# Fitting a nanobody to an acidic face of a DUF6894 protein

A surface crowded with carboxylates poses a chemical problem for a binder. Acidic side chains are well solvated, so covering them costs energy unless they receive opposite charges or hydrogen bonds in return, while nonpolar groups between them call for a close fit. The site studied here, on a DUF6894 domain-containing protein from Rhizobium radiobacter, had this mixed character.

Target sequence: MPRYFFHVRDAEGLSVDTEGAMLSDDERACIEAVQAAREMLAEKILKNEVVDGAEFEVVRGDGVLVAKIPLKSVVRFE

Starting nanobody (VHH, 123 residues): QVQLVETGGGLVQAGGSLRLSCAASGSTSSIYSMGWFRQAPGKEREFVATIDLSDDSTYYADSVKGRFTISRDNGKNMVYLQMHSLKPEDTAIYYCAAKRRFRRSPIVIYAYWGQGTQVTVSS

Predicted structure:
């Protein structure tokens, strides 16, 4: 299973994930990042905090950027 | 929710020592490691050191290896950064950060950040 790194980019800079997680493929890595982002957003909403421009940068162990996932993008509005 | 509070910053001459402390409070059951980042004016935040709260494994940025030691207090969510042989390039705001685990995802991230404490190293 490849290792995937889940860095968090915000206005202050990049919070580097030095550990990563072993996941089956790129699609699974994105699903797990979306799930984590939803938990983070739910906490911000409960605390009446600003949802800033933070995003995940999902990087595969060979250095390939798989996806950028803005935290805002994991919520749907009509 | 988790709050992180840093203390111990200050002004010190090159070659000197400082000890930073970070206290975590609130809903700390989701924290599995704590660490330190720093940010100098005009630069991005950079990793300094981390400690795993379960087994005390440590990891250091190359720029601080041999000079800085991260440690923790028994039975408390207190983490320390002992800094020796300080250089002017160590001047920065030092931030405590905590990695959390998620209930429905195996990933971990630095989700909680303190307000920072200034360390100034004069020559």
């Amino acid at each position: 299973m490849p290792r995937y790194f889940f860095h968090v980019r915000d206005a202050e800079g990049l919070s580097v994930d030095t550990e990563g997680a072993m996941l089956s493929d790129d699609e699974r890595a994105c699903i797990e990042a979306v799930q984590a982002a939803r938990e983070m957003l739910a906490e911000k909403i409960l605390k009446n905090e600003v949802v800033d421009g933070a995003e995940f940068e999902v990087v595969r162990g060979d250095g390939v950027l798989v996806a950028k996932i803005p935290l805002k993008s994991v919520v749907r509005f009509e | 929710q988790v709050q992180l509070v840093e203390t111990g910053g200050g002004l010190v001459q090159a070659g000197g020592s400082l000890r930073l402390s970070c206290a975590a409070s609130g809903s700390t059951s989701s924290i599995y490691s704590m660490g330190w980042f720093r940010q100098a004016p005009g630069k991005e935040r950079e990793f300094v050191a981390t400690i795993d709260l379960s087994d005390d494994s440590t990891y250091y940025a190359d720029s601080v290896k041999g000079r800085f030691t991260i440690s923790r207090d028994n039975g408390k969510n207190m983490v320390y950064l002992q800094m020796h042989s300080l250089k002017p390039e160590d001047t920065a705001i030092y931030y405590c950060a905590a990695k959390r685990r998620f209930r429905r995802s195996p990933i971990v991230i630095y989700a909680y950040w303190g307000q920072g404490t200034q360390v100034t190293v004069s020559s």

Residues were numbered sequentially along each chain, without an antibody numbering scheme. All structures and changes in binding were computed, and none was confirmed by measurement.

The target presented a helix bearing E32, A36, E39, M40 and E43, strands bearing F6, S15 and F56, and a loop that included V16 to E19. The nanobody's CDR3 lay against the helix and strands, while CDR1 and CDR2 met the loop. In each round, a script edited the reference, meaning the best design so far, and the variant was compared with it.

## Round 1: S105V

S105V was predicted to destabilize the complex. In CDR3, S105 had hydrogen-bonded to target E32, including its backbone, and rested against A36. Valine has no hydroxyl to offer, a plausible cause, although its placement was too uncertain to assign contacts. The starting design remained the reference.

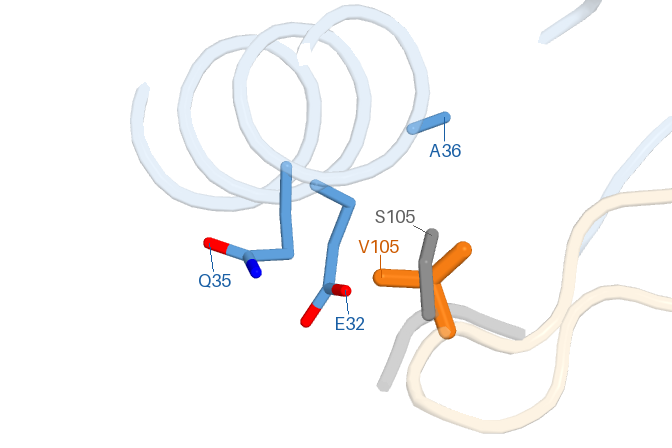
S105V beside target E32, Q35 and A36, with the old side chain in gray, the new one in orange and target residues in blue. Only one of the repeated predictions is pictured each time, with dashes for its possible hydrogen bonds; the text goes by what most predictions agree on, which may be fewer bonds.

## Round 2: R100K and R103K

The R100K and R103K variant showed essentially unchanged predicted binding. In CDR3, K100 preserved the arginine's salt bridges to target E39 and E43, and K103 kept the backbone hydrogen bond to E39. Binder Y112 also picked up contact with E43. Retaining the positive charges probably made this a conservative exchange, and it was not kept.

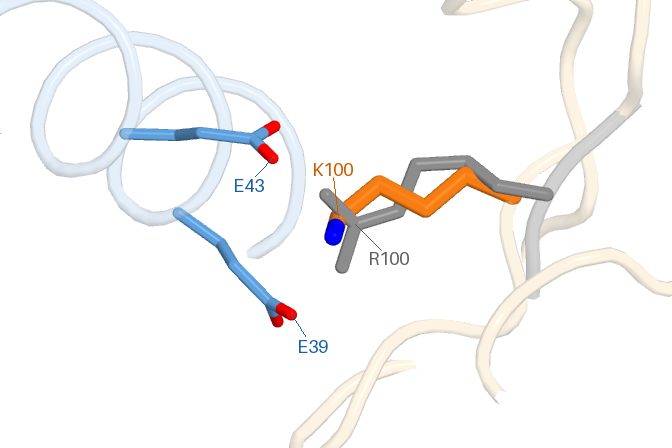
R100K with target E39 and E43.

## Round 3: S105T and I107V

Together, S105T and I107V were expected to leave binding as it was. Threonine kept the serine's hydrogen bonds to target E32 and added contact with Q35. The shorter V107 still met target F6, A36 and F56 and also touched E32, while binder R100 lost its salt bridge to E39. Small opposing effects may have cancelled. Neither edit was carried forward.

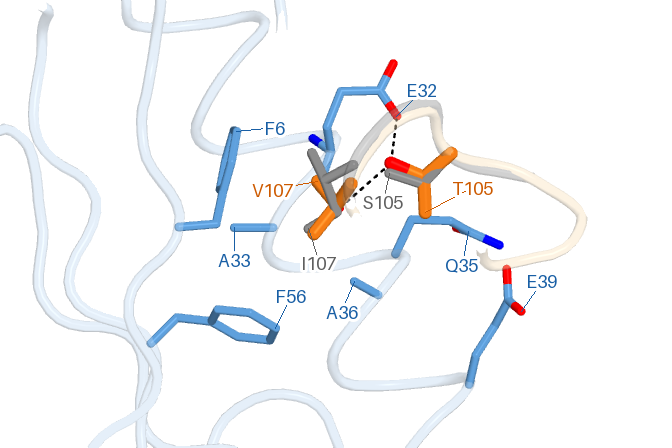
S105T and I107V among target F6, E32, Q35, A36 and F56.

## Round 4: Y112E

Y112E yielded a binder computed to be equivalent to the reference. This CDR3 tyrosine had only grazed target E43, and the glutamate could not be placed reliably. An acid near another acid risks repulsion, but this position was perhaps peripheral enough to escape it. The reference stayed the same.

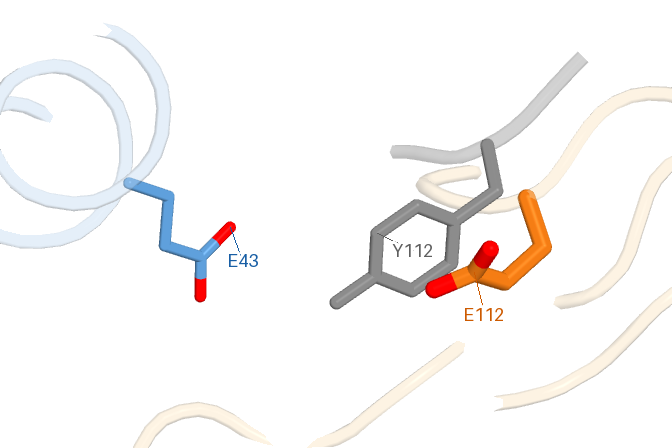
Y112E near target E43.

## Round 5: Y32R and Y112I

Y32R with Y112I was likely neutral for binding, by prediction. The binder's Y32, in CDR1, had lain against target E19 and hydrogen-bonded to it. Neither R32 nor I112 held a stable contact, so placing a positive charge near an acid had not been enough to form a salt bridge. The pair was dropped.

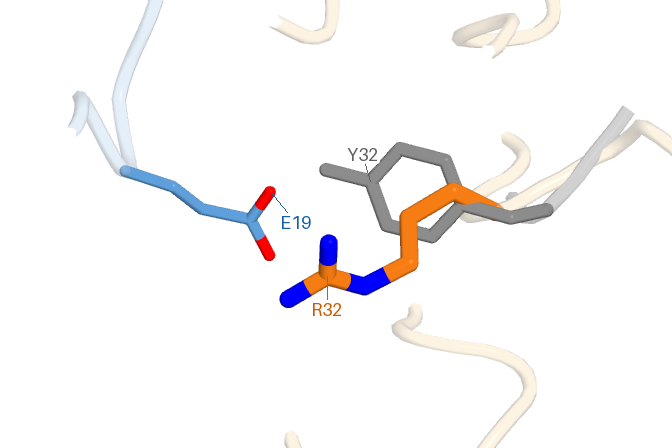
Y32R near target E19.

## Round 6: D52R

D52R was predicted to stabilize the complex. The CDR2 aspartate had made no lasting contact, whereas arginine formed a salt bridge with target E19. Elsewhere, binder K99 and Y110 gained contact with target D17 and S15, respectively, and I109 lost target V8. Replacing a negative charge with a long, positive side chain probably suited the acidic loop. D52R entered the reference.

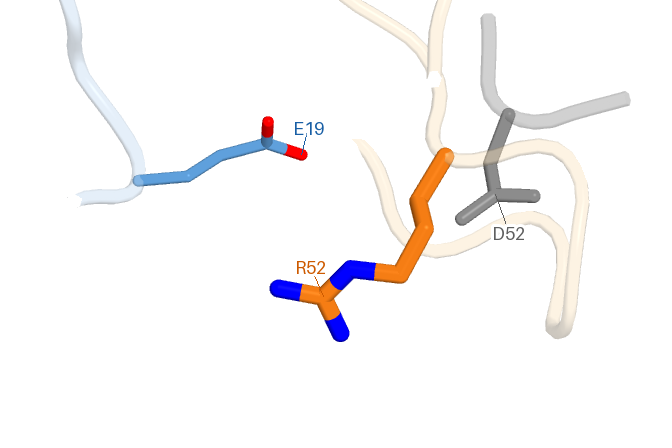
D52R with target E19.

## Round 7: I107V

The I107V variant showed poorer predicted binding. Isoleucine had sat among target F6, E32, A33 and A36, while valine's position was unresolved. Removing a carbon may have left this largely nonpolar patch underfilled. Valine had been tolerated in round 3, but alongside S105T and before D52R, so its cost seemed to depend on context. I107 was retained.

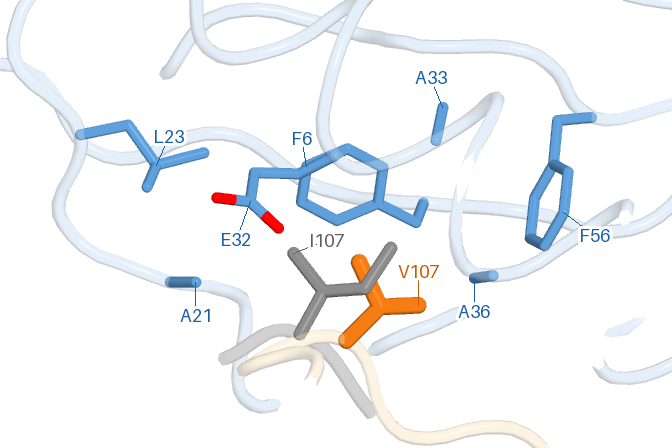
I107V among target F6, A21, L23, E32, A33, A36 and F56.

## Round 8: Y59F

Y59F was expected to have little effect on binding. Either CDR2 ring rested against target T18, which suggested that the tyrosine hydroxyl contributed little. Binder I109 lost contact with target M40 without an evident penalty. Y59 stayed in the reference.

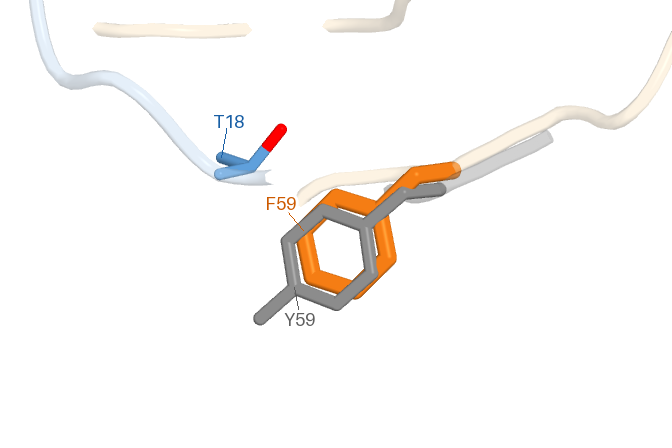
Y59F against target T18.

## Round 9: F102L

F102L yielded a binder predicted to be tighter. This CDR3 phenylalanine had covered target A36, E39 and M40, and leucine kept A36 and E39. Around it, binder T50 and K99 gained contact with target T18, and the R104 backbone hydrogen-bonded to E39, although S105 lost its hydrogen bond to the E32 backbone and other contacts lapsed. A smaller aliphatic side chain may have let CDR3 settle more comfortably against the helix. The edit was kept.

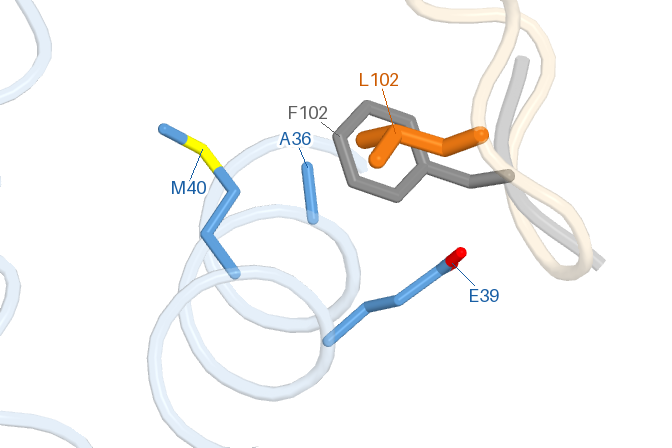
F102L against target A36, E39 and M40.

## Round 10: Y110W

Y110W was computed to benefit binding. The CDR3 tyrosine had only brushed target S15 and V16, whereas tryptophan lay against S15 and hydrogen-bonded to the V16 backbone. An indole offers both a broad face and an NH donor, which probably suited this stretch of accessible backbone. W110 joined R52 and L102 in the reference.

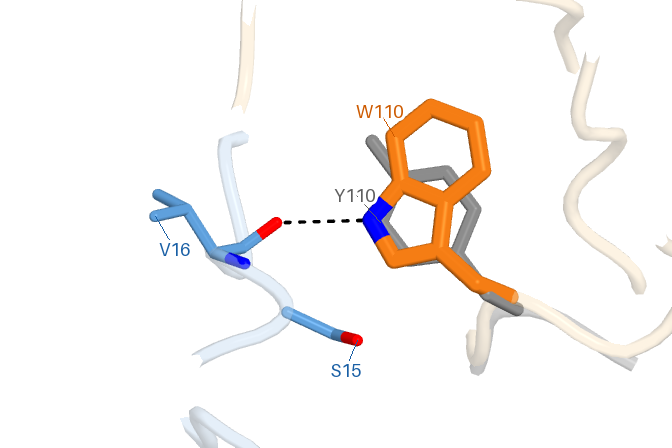
Y110W beside target S15 and V16.

## Round 11: Y32H and I107T

Y32H with I107T was predicted to destabilize the complex. Binder H32 still touched target E19, as the tyrosine had. T107 kept target F6 and A36 but lost E32, while binder S105 gained contact with A36. A shorter, more polar residue in the nonpolar patch was a plausible cause, consistent with round 7, though the histidine's share could not be separated. Both edits were discarded.

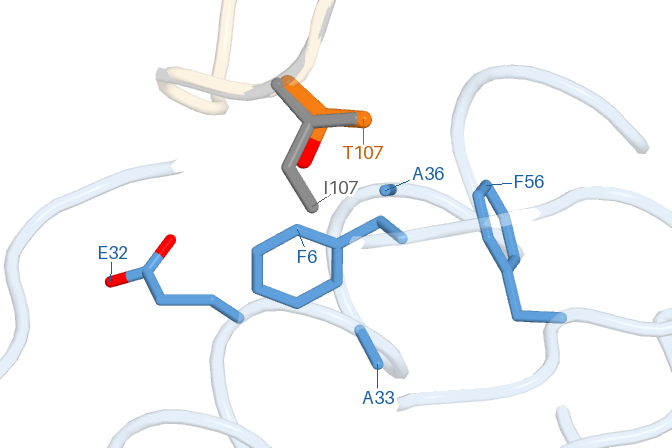
I107T among target F6, E32, A33, A36 and F56.

## Round 12: R104L

The R104L variant showed about the same predicted binding. This CDR3 residue had hydrogen-bonded to target E39 through its backbone, and leucine preserved that bond while adding contact with Q35. The arginine's charge therefore seemed dispensable, even beside an acidic helix. The reference kept R104.

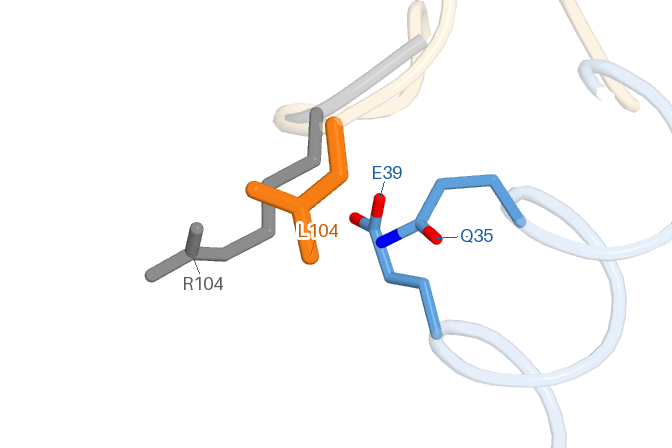
R104L beside target Q35 and E39.

## Round 13: L102F

L102F was expected to weaken binding greatly. The restored phenylalanine touched target M40 as well as A36 and E39, but R45 in the binder's framework lost its salt bridge to target D10 and its hydrogen bond to S15. The bulky ring may have shifted how the nanobody sat, although the contacts did not account for so large an effect. The direction agreed with round 9, and L102 remained.

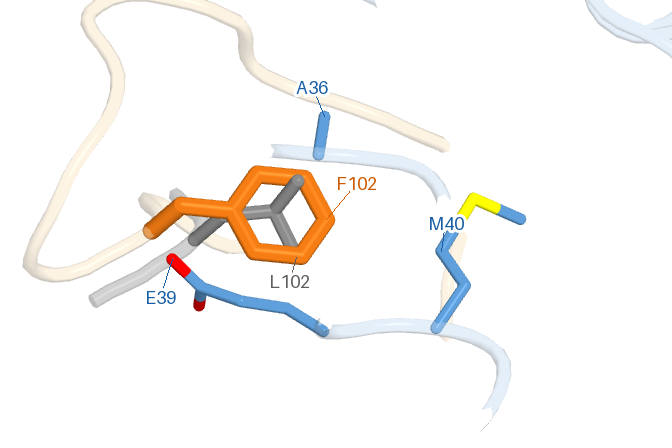
L102F against target A36, E39 and M40.

## Round 14: R100Y

R100Y yielded a binder modelled as looser than the reference. Arginine had formed a salt bridge with target E43, while tyrosine found no consistent partner. Binder R45 also lost its hydrogen bond to target S15. Removing the positive charge beside the helix's glutamates was the simplest explanation, and the edit was not kept.

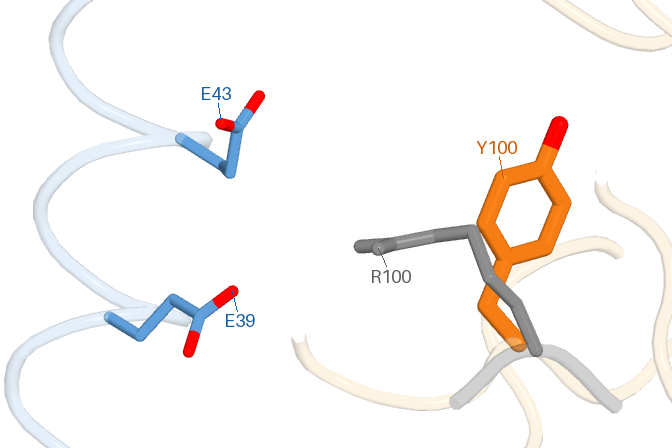
R100Y near target E39 and E43.

## Round 15: R100N

R100N was likely detrimental to binding, according to the prediction. Asparagine, too, gave up the salt bridge to target E43 and made no lasting contact. With a large and a small neutral residue both disfavored, and lysine tolerated in round 2, position 100 appeared to need a long, positive side chain. R100 stayed.

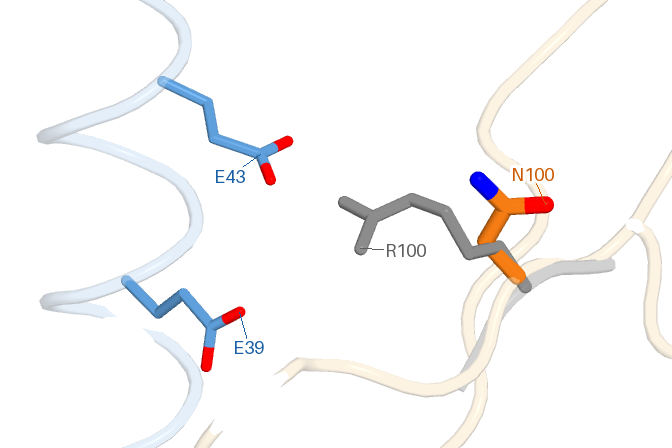
R100N near target E39 and E43.

## Round 16: R103P and S105T

R103P with S105T was predicted to leave the complex about as stable as before. Proline, which has no backbone NH, traded the hydrogen bond to target E39 for a packing contact. S105 by now only skimmed the helix, whereas threonine settled against target Q35 and A36. Binder R45 lost its links to target D10 and S15, so that loss alone could hardly explain round 13. The pair was not adopted.

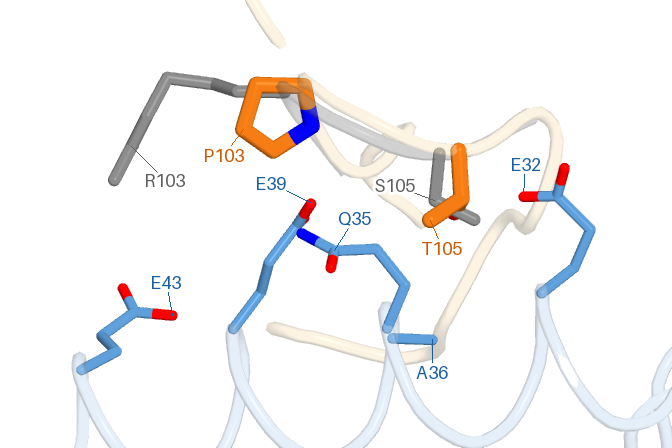
R103P and S105T along target E32, Q35, A36, E39 and E43.

## Round 17: S105D

The S105D variant showed poorer predicted binding. Where serine had made only glancing contact, aspartate hydrogen-bonded to the backbone of target A36 but brought its negative charge close to E32 and E39. Binder I107 also lost contact with A36. Repulsion probably outweighed the new bond, and the reference was unchanged.

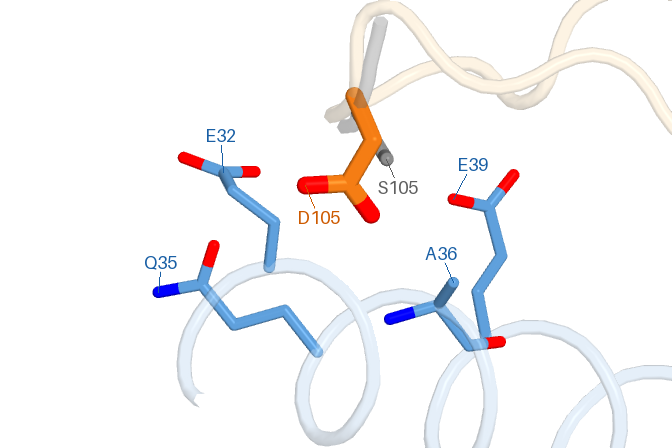
S105D beside target E32, Q35, A36 and E39.

## Round 18: S57T and S105T

Together, S57T and S105T were expected to improve binding. Position 57, in CDR2, made no persistent contact as either residue. T105 again fitted against target Q35 and A36, and binder R104 gained contact with Q35. Threonine's added methyl offered a plausible explanation, but S105T was never tested alone and its earlier pairings had been neutral, so neither edit could take the credit. Both entered the reference.

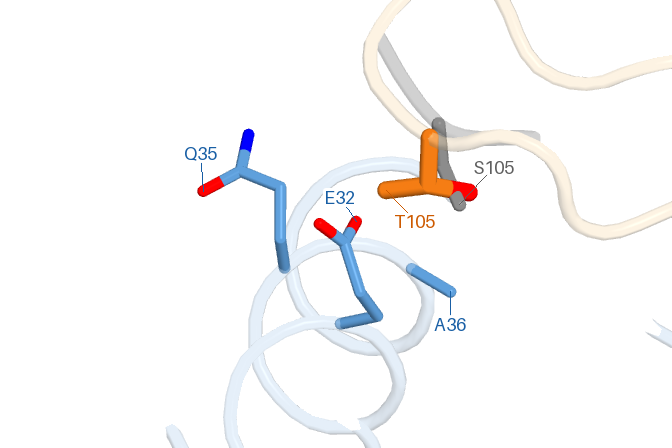
S105T beside target E32, Q35 and A36.

## Round 19: K99Q and L102I

K99Q with L102I yielded a binder predicted to be tighter. In CDR3, K99 had hydrogen-bonded to target T18 and formed a salt bridge with E19, whereas glutamine only grazed that loop. I102 met target A36, E39 and M40, as leucine did in this reference. Binder R103 gained a salt bridge with E39 and I107 reached F56, while the backbone hydrogen bonds from R103 and R104 to E39 disappeared. CDR3 may have found a better seat, with R52 still pairing with E19, but the edits' contributions could not be separated. Both were kept.

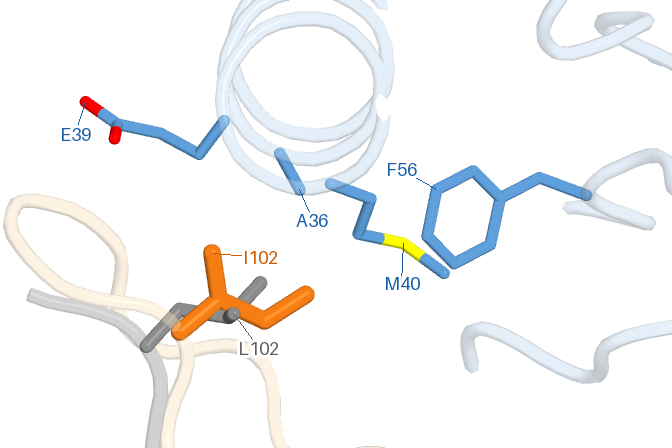
L102I among target A36, E39, M40 and F56.

## The final design

The design from round 19 was the best overall. It carried D52R, S57T, K99Q, F102I, S105T and Y110W, was predicted to bind far better than the start, and had a confidently modelled interface.

Final sequence: QVQLVETGGGLVQAGGSLRLSCAASGSTSSIYSMGWFRQAPGKEREFVATIRLSDDTTYYADSVKGRFTISRDNGKNMVYLQMHSLKPEDTAIYYCAAQRRIRRTPIVIWAYWGQGTQVTVSS

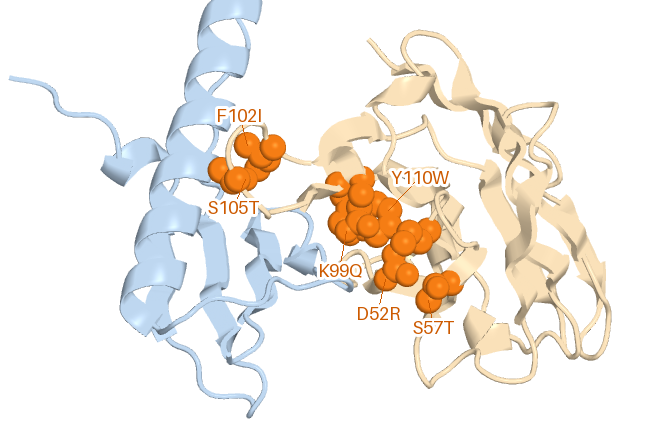
The whole final complex, with the target in pale blue, the binder in pale orange and side chains that differ from the start as orange spheres.

## What this target wants from a binder

The predictions favored positive charges that actually reached an acid: arginine at binder position 52 for target E19, and arginine, or possibly lysine, at 100 for E43. The charge at 104 was expendable, and those at 99 and 103 could be removed within paired edits.

Against the helix and strands, the predictions favored carefully sized side chains. Position 102 did best with leucine or, alongside K99Q, isoleucine over target A36, E39 and M40. Position 107 favored isoleucine against target F6 and A36, and 110 favored tryptophan at target S15 and V16. At 105, a small, uncharged residue with a hydroxyl seemed to fit. Binder P106, I109 and framework residues including E44, R45 and F47 also supported the final interface, but were never varied.

The edits to avoid, by these predictions, were phenylalanine at 102, neutral replacements at 100, valine or aspartate at 105, and probably shorter or more polar side chains at 107.